This site on glycine cleavage system protein H, from a Gammaproteobacteria bacterium, poses a problem of mixed chemistry. Much of it is loop, with acidic side chains and polar backbone groups lying beside a few hydrophobic residues. A binder has to cover the greasy parts while compensating the polar ones for the water they lose.

The target sequence: MPDRHSWLPSDRVYDSESYLWVKSEPDTEYLQVGIGSPAVESLGELAYLTLAEPGSQVVRGQSVGSMEAAKMTGDIVSPVSGTIVNRNESALENPRMVSTDPYGAGWLLAIEPLSWTTESSQLHDSDSLFELLPVDLRGQHNDA

The starting design, a 76-residue minibinder: SPEKTKEVLKAFIEMFEAGEYTKENAKILKELYYAVFETAAKIVKENPNSPEYKETAELLEEAKEVFRKFLKKFKQ

Folding the sequences together gives this model.
């Protein structure tokens, strides 16, 4: 089991219902969106992935894709409002990479945000998200 | 106001064109960018048919380009 800081990196923020993460891109004004480790563990290995096309206008809470895995299927619900400016075509071709490297190569979407100053307050840093997790799940990833 | 928003966009552009920036400033400037962008986009959405819509939209696109040049300079 990865330690807490590898399991929930501190360089991004998280949606507490979906466990999607949001991180600023280093070279642009865009926000990257991906799936966090708690959701990967719940879903299992992804077999199918769909993502909305670049150019799509999306609102926080809107479905922007879907995931199908051994344990469950579900919608990818955008944690931010804006315009999809890029999507991870490699992940669409090989959904397993989302499961194996969710914080790196397994990213999902890049979004030009429209309401980030407001919507960022709805997301949690790593420590805050960890405290919201079920107790048994926290025990598996506690450094102590 | 639209007039104040255009003034802020122009000041933002001038700040980037005139100044030298550090890595420490980069985070603050990103936050300022989002605040400025959000305000300007709202103005453009609320006033689609006015001459000020075009001017504000053009300034917004210029601000985006200047900001992207800044980010590429300080790849973080």
């Amino acid at each position: 089991m990865p330690d807490r800081h590898s399991w929930l990196p501190s360089d991004r923020v998280y949606d507490s219902e979906s466990y999607l993460w949001v991180k600023s891109e280093p070279d642009t004004e865009y926000l990257q969106v991906g799936i966090g480790s708690p959701a990967v563990e719940s879903l299992g290995e992804l077999a199918y992935l769909t993502l909305a096309e670049p150019g799509s206008q999306v609102v926080r809470g809107q479905s922007v894709g879907s995931m199908e895995a051994a344990k469950m299927t579900g919608d990818i619900v955008s944690p931010v409002s804006g315009t999809i400016v890029n999507r991870n075509e490699s992940a669409l071709e090989n959904p397993r990479m989302v499961s194996t490297d969710p914080y790196g190569a397994g990213w999902l979407l890049a979004i030009e945000p429209l309401s980030w100053t407001t919507e960022s307050s709805q997301l949690h840093d790593s420590d805050s998200l960890f405290e919201l997790l079920p107790v048994d799940l926290r025990g598996q990833h506690n450094d102590a | 106001s639209p007039e104040k928003t255009k003034e802020v966009l122009k000041a933002f552009i001038e700040m980037f064109e005139a100044g030298e920036y550090t890595k420490e400033n980069a985070k603050i400037l990103k936050e300022l960018y989002y605040a400025v962008f959000e305000t300007a986009a709202k103005i453009v959405k609320e006033n689609p048919n006015s001459p000020e819509y075009k001017e504000t939209a053009e300034l917004l696109e210029e601000a985006k380009e200047v900001f992207r040049k800044f980010l590429k300079k300080f790849k973080q």

Every structure here is predicted, and every binding outcome is computed from those structures rather than measured. Each candidate adds mutations to the best binder so far, which I call the reference.

For the K64Y candidate, predicted affinity falls relative to the starting design. K64, on binder helix 3, forms a salt bridge with target E112, whereas the tyrosine variant cannot be placed reliably on the target. Losing a positive charge next to an acid is the likely cost.

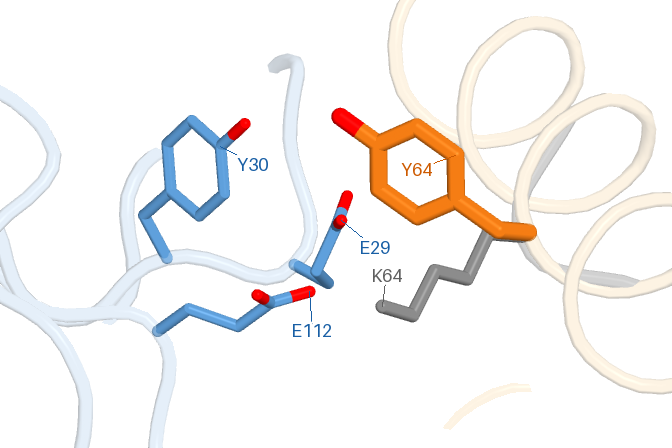
K64Y overlaid on the reference pose, with the old side chain gray, the new one orange, and target E29, Y30 and E112 blue. The close-ups each come from a single predicted structure, whose polar contacts are dashed; the text goes by what most predictions agree on, which may be fewer bonds.

With Y33K/Q76F, the interface is predicted to bind far worse. Y33, on binder helix 2, rests against target E29, while the binder's terminal Q76 has no lasting partner. The variant finds no dependable binding mode. I suspect the lost aromatic ring, though the two mutations are not separated.

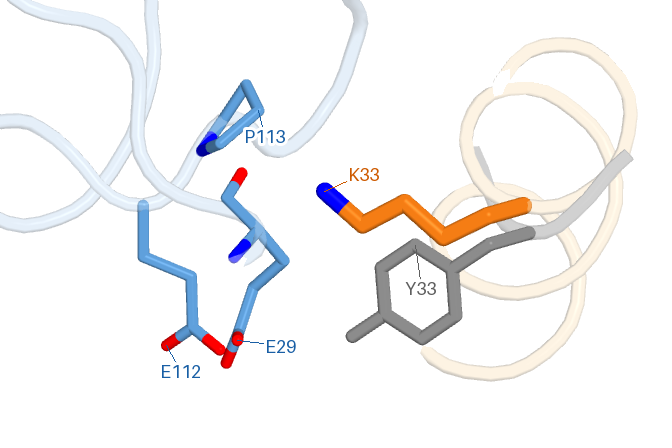
Y33K overlaid on the reference pose, near target E29, E112 and P113.

Relative to the reference, E38I/R68K makes a far poorer predicted binder. E38, on binder helix 2, lies against target L114, S115 and T117 and hydrogen bonds to T117. R68, on helix 3, forms a salt bridge with target E29 and a hydrogen bond with target Y30. Isoleucine has no polar group, and lysine keeps the charge without arginine's broad hydrogen-bonding head, so either could explain why no clear complex emerges.

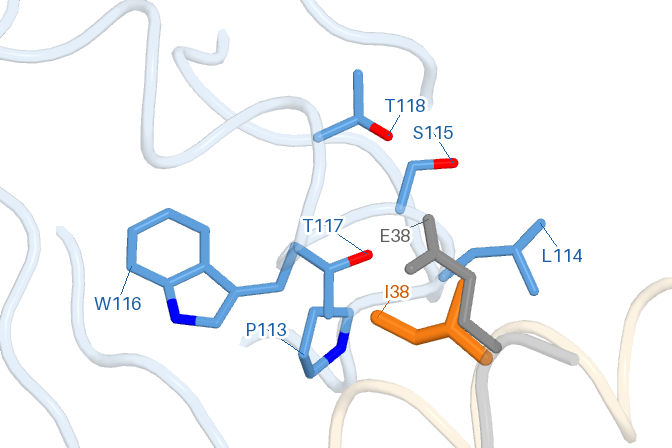
E38I overlaid on the reference pose, beside target P113 through T118.

Here's my read on F37S/E38Q: probably a large loss in predicted affinity. F37, on binder helix 2, covers target E112 and L114, a job for which serine is small and polar. Glutamine keeps roughly the shape of binder E38 but drops its charge. The variant's placement is uncertain, and either mutation might be responsible.

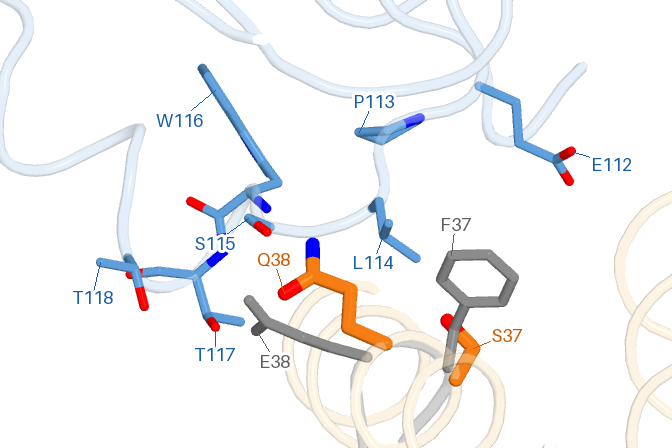
F37S/E38Q overlaid on the reference pose, along target E112 through T118.

For K45L, computed affinity rises. The lysine, farther along binder helix 2, has no consistent contact with the target, but leucine settles against target L114. Pairing these hydrophobic side chains plausibly extends the interface without burying a charge. K45L is carried into the reference.

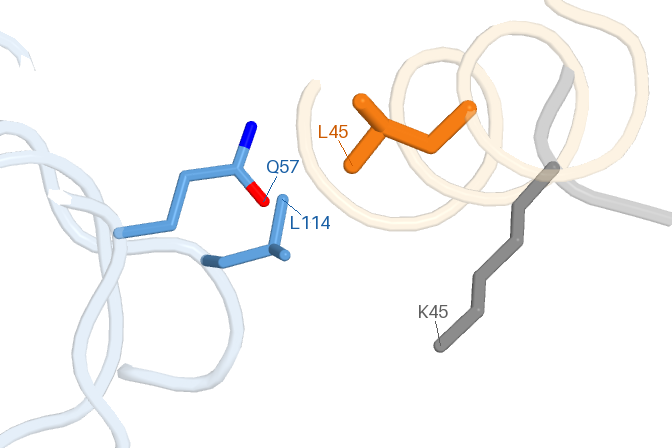
K45L with target Q57 and L114.

The Y33E/K75N interface is expected to bind far worse. In the reference, binder Y33 leans on target E29, and K75, on helix 3, just grazes target D27. The variant has no well-defined position. Adding an acid and removing a base both seem ill suited to this acidic loop.

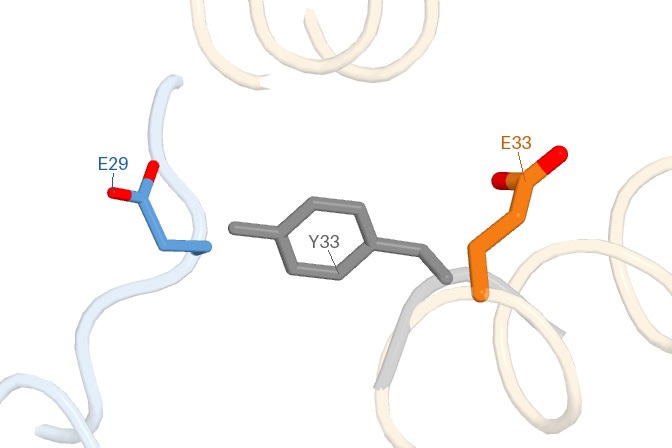
Y33E overlaid on the reference pose, next to target E29.

Compared with the reference, E38H gives a much poorer modelled binder. Binder E38 now nestles against target L114 through T117, hydrogen bonding to the backbone of W116 and T117 and to the T117 side chain. With histidine, no trustworthy complex appears. This single mutation suggests that a mostly neutral ring cannot replace a carboxylate that accepts several hydrogen bonds at once.

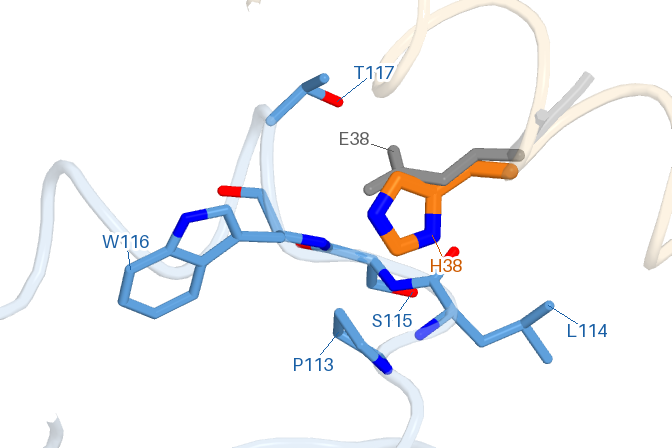
E38H overlaid on the reference pose, beside target P113 through T117.

My read on F37L/A41N is a probable gain in predicted affinity. Binder F37 rests on target E112, while its leucine replacement only brushes target P113 and L114. One helical turn along, A41 hardly reaches target L114, but asparagine lies against it and hydrogen bonds to its backbone. That bond is an appealing explanation, although neither mutation is tested alone.

The neighbors shift too. Binder K30 gains hydrogen bonds to the backbone of target E25 and T28, and binder Y34 bonds to target S24. Binder E38 gives up its contact with target L114 and its bonds to the W116 backbone and T117 side chain. Both mutations join K45L in the reference.

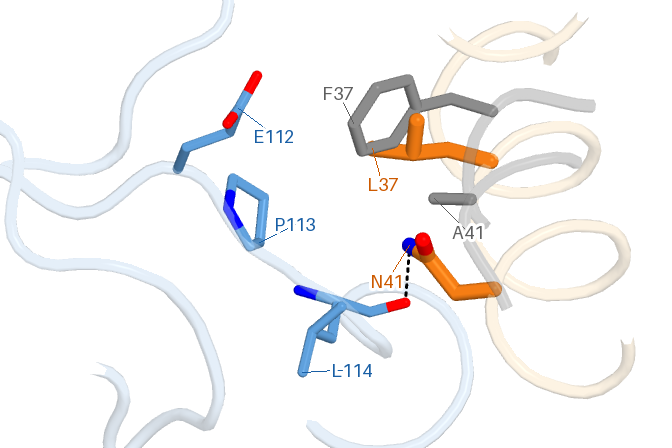
F37L/A41N with target E112, P113 and L114.

For E38H on this new reference, predicted affinity falls sharply. The binder's glutamate now bonds to the backbone of target T117 and T118 and to the T118 side chain, and the histidine variant lacks a reliable fit. The partners have shifted, but the preference for a carboxylate seems to persist.

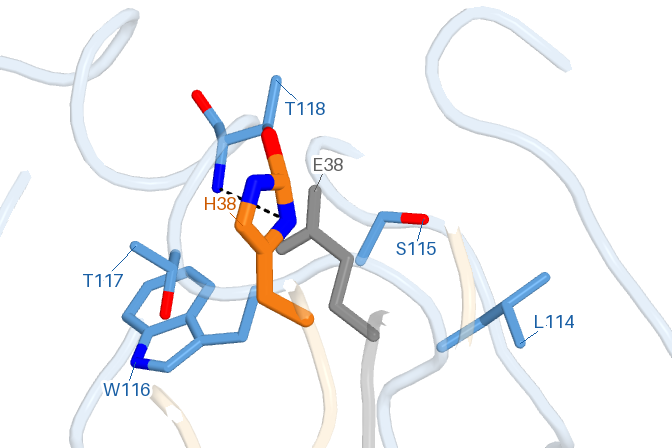
E38H with target L114 through T118.

With K30P/F67L, the modelled interface binds far worse. K30, on binder helix 2, holds the backbone of target E25 and T28, while F67, on helix 3, sits against target E29. Proline cannot make lysine's bonds and tends to disrupt helices, and leucine offers less flat surface than phenylalanine. Either may contribute to the unresolved binding mode.

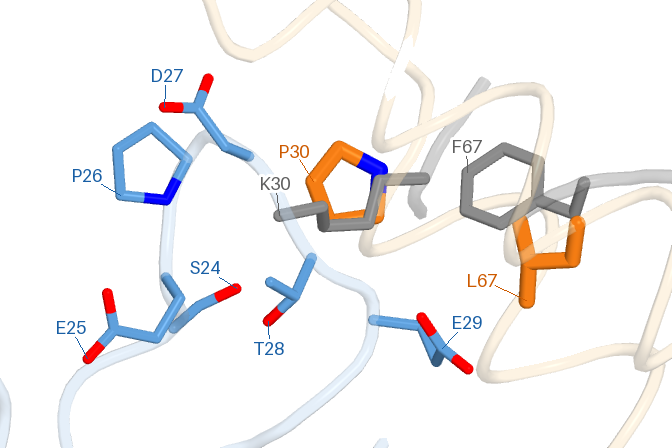
K30P/F67L overlaid on the reference pose, along target S24 through E29.

Relative to the reference, K30R/Y33F is predicted to make a far poorer binder. These conservative swaps alter binder K30, bonded to the target loop's backbone, and binder Y33, which touches target E29. No convincing arrangement remains. Arginine's bulkier head may fit badly, or the tyrosine hydroxyl may matter in a way these contacts don't reveal.

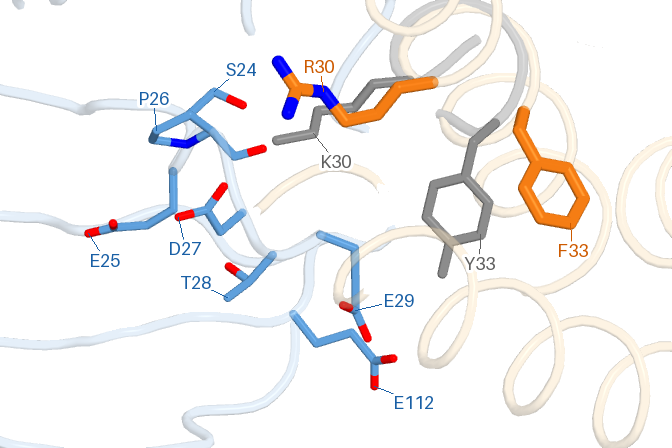
K30R/Y33F overlaid on the reference pose, with target S24 through E29 and E112.

Here's my read on A26L/F67Y: probably a large gain in computed affinity. A26, on binder helix 2, makes no regular contact, whereas leucine reaches target P26 and D27. At binder position 67, tyrosine lies against target E29 just as phenylalanine does. Covering the target's proline with a hydrophobic side chain looks useful, but the credit belongs to the pair.

Meanwhile, binder K30 gains contact with target P26 and hydrogen bonds to target T28 and the Y30 backbone. Binder Y33 leaves target E29, binder Y34 loses its bond to target S24, and the backbone of binder A35 releases target T117. Both mutations are carried forward.

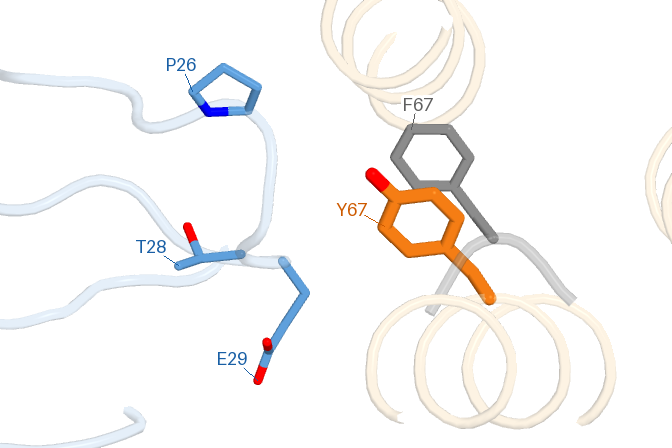
F67Y with target P26, T28 and E29.

For L45Y, predicted affinity stays about level. Leucine and tyrosine both rest against target L114, which suggests that either supplies enough nonpolar surface and that the ring and hydroxyl add little. The reference keeps L45.

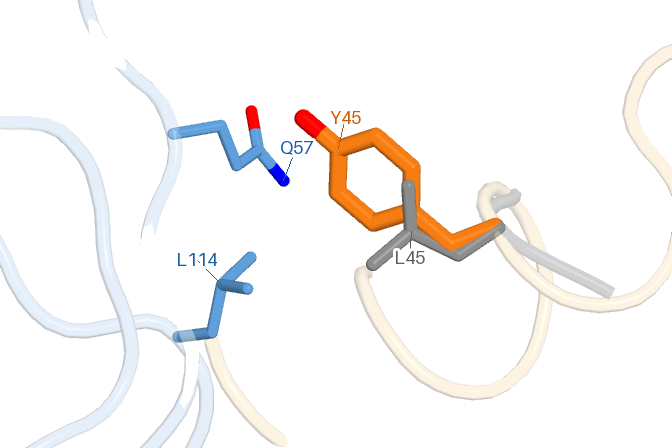
L45Y with target Q57 and L114.

With E38H added to this reference, the interface is expected to bind far worse. Binder E38 fits against target S115, T117 and T118, bonding to the backbone of both threonines and the T118 hydroxyl. Histidine leaves the complex poorly defined, so the added contacts on the acidic loop apparently cannot compensate.

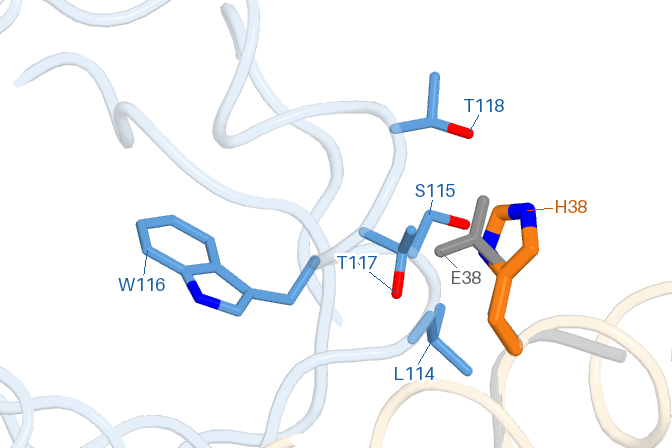
E38H overlaid on the reference pose, beside target L114 through T118.

Against the reference, E38H/T56V makes a much poorer predicted binder. T56, on binder helix 3, has no stable target partner, and the variant cannot be positioned with confidence. Losing the glutamate's bonds to target T117 and T118 is probably explanation enough, since E38H alone fares similarly.

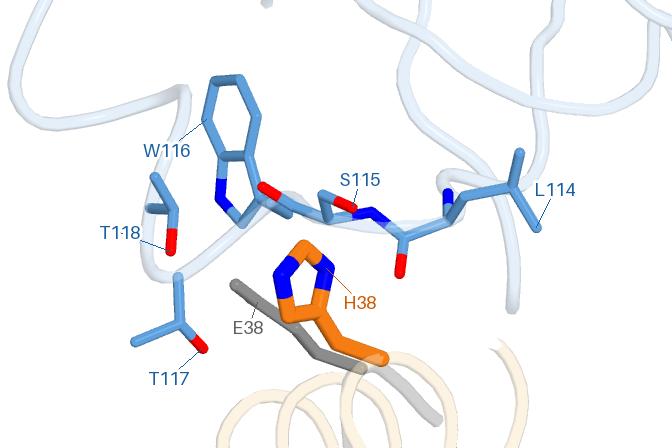
E38H from E38H/T56V, overlaid on the reference pose with target L114 through T118.

I read Y67V/L71Q as a probable large loss in modelled affinity. On binder helix 3, Y67 covers target E29 and L71 spans target D27, T28 and E29. Valine is shorter and less comfortable in a helix, and glutamine is more polar than leucine. Together they may strip away the surface supporting this loop, and no dependable complex is found.

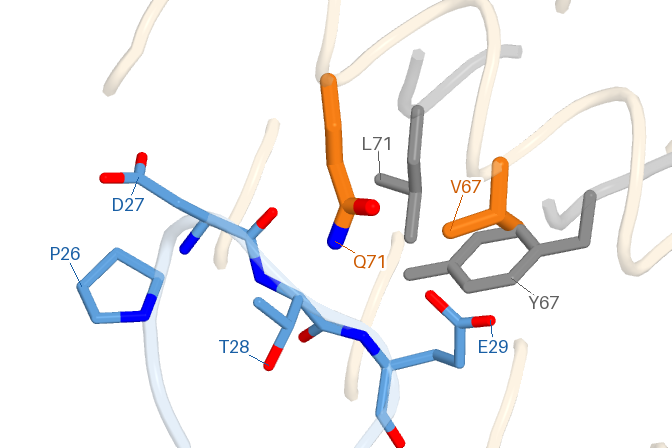
Y67V/L71Q overlaid on the reference pose, along target P26 through E29.

For L26W/Y34F, computed affinity falls. Binder L26 touches target P26 and D27, but tryptophan keeps only P26. At binder position 34, on helix 2, phenylalanine preserves the contacts with target E29, L31, P113 and W116 but loses tyrosine's hydrogen bonds to the backbone of target E29 and Y30. Either loss could matter.

Elsewhere, binder K30 trades contact with target P26 for S24, and binder Y33 loses its hold on target E112. Binder K64 and R68 gain salt bridges to target E112 and E29, respectively, apparently without making up the difference.

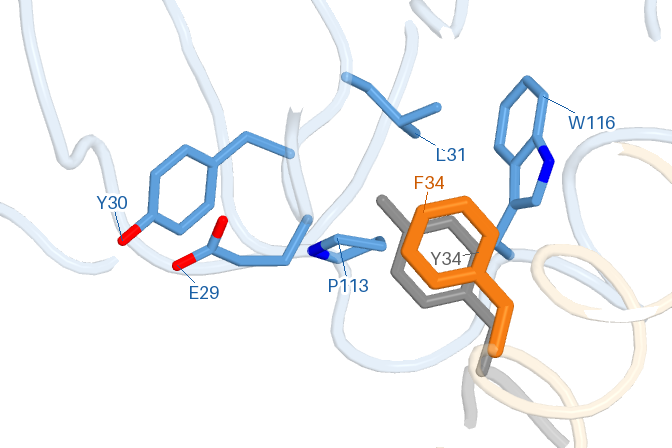
Y34F with target E29, Y30, L31, P113 and W116.

The N25D/E38H interface is predicted to bind far worse. N25, on binder helix 2, has no persistent target contact, while E38 grips target T117 and T118. The variant's binding mode is unclear, as with E38H alone, so we learn little about the aspartate.

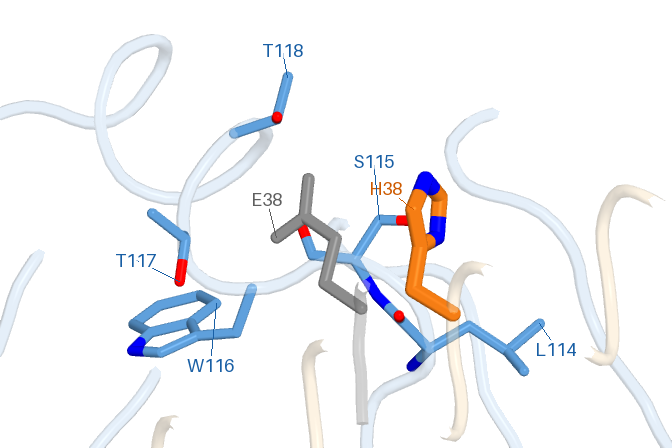
E38H from N25D/E38H, overlaid on the reference pose with target L114 through T118.

Relative to the reference, A35E/E38H gives a far poorer computed binder. Binder A35 only skims target T117, a helical turn from where E38 bonds to it, and the variant has no reliable placement. A carboxylate at position 35 does not appear to stand in for the one lost at 38.

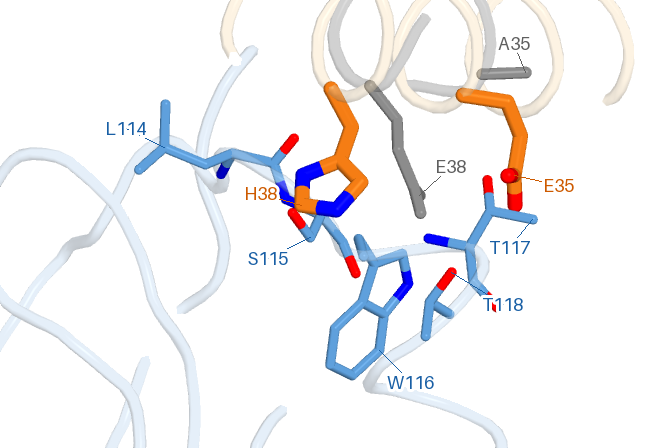
A35E/E38H overlaid on the reference pose, beside target L114 through T118.

The best design overall carries A26L/F37L/A41N/K45L/F67Y. It has a confidently modelled interface and is predicted to bind far better than the start.

Its sequence: SPEKTKEVLKAFIEMFEAGEYTKENLKILKELYYAVLETANKIVLENPNSPEYKETAELLEEAKEVYRKFLKKFKQ

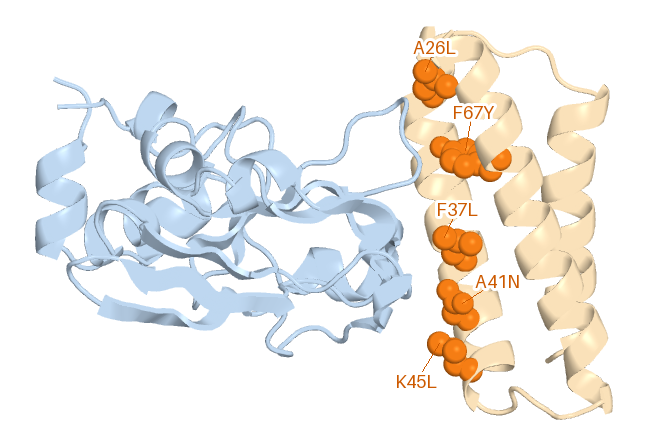
The whole final complex, with the target pale blue, the binder pale orange and the side chains that differ from the start as orange spheres.

So what does this target want? Most clearly, the predictions favor glutamate at binder position 38, accepting hydrogen bonds from target T117 and T118. Nearby, they favor leucine or tyrosine over lysine at binder position 45, against target L114. Binder N41 bonds to that leucine's backbone and is favored together with L37, which ends up against target E112.

On the acidic loop, the predictions favor nonpolar cover combined with hydrogen bond donors. Binder L26, Y67 and L71 supply the cover across target P26 through E29, while binder K30 and Y34 bond to the loop's backbone. Around them, binder Y33 hydrogen bonds to target E112, binder R68 forms a salt bridge with the same acid, and binder K75 rests on target D27. These preferences come from paired mutations, so each is less certain on its own.

The predictions argue against histidine at binder position 38 and, more tentatively, against removing positive charge near the target's acids, putting proline in helix 2, or swapping the loop's cover for small or polar side chains. Even conservative changes to the binder's hydrogen-bonding residues deserve caution. The favored designs keep those residues and add contacts from positions that previously made few or none.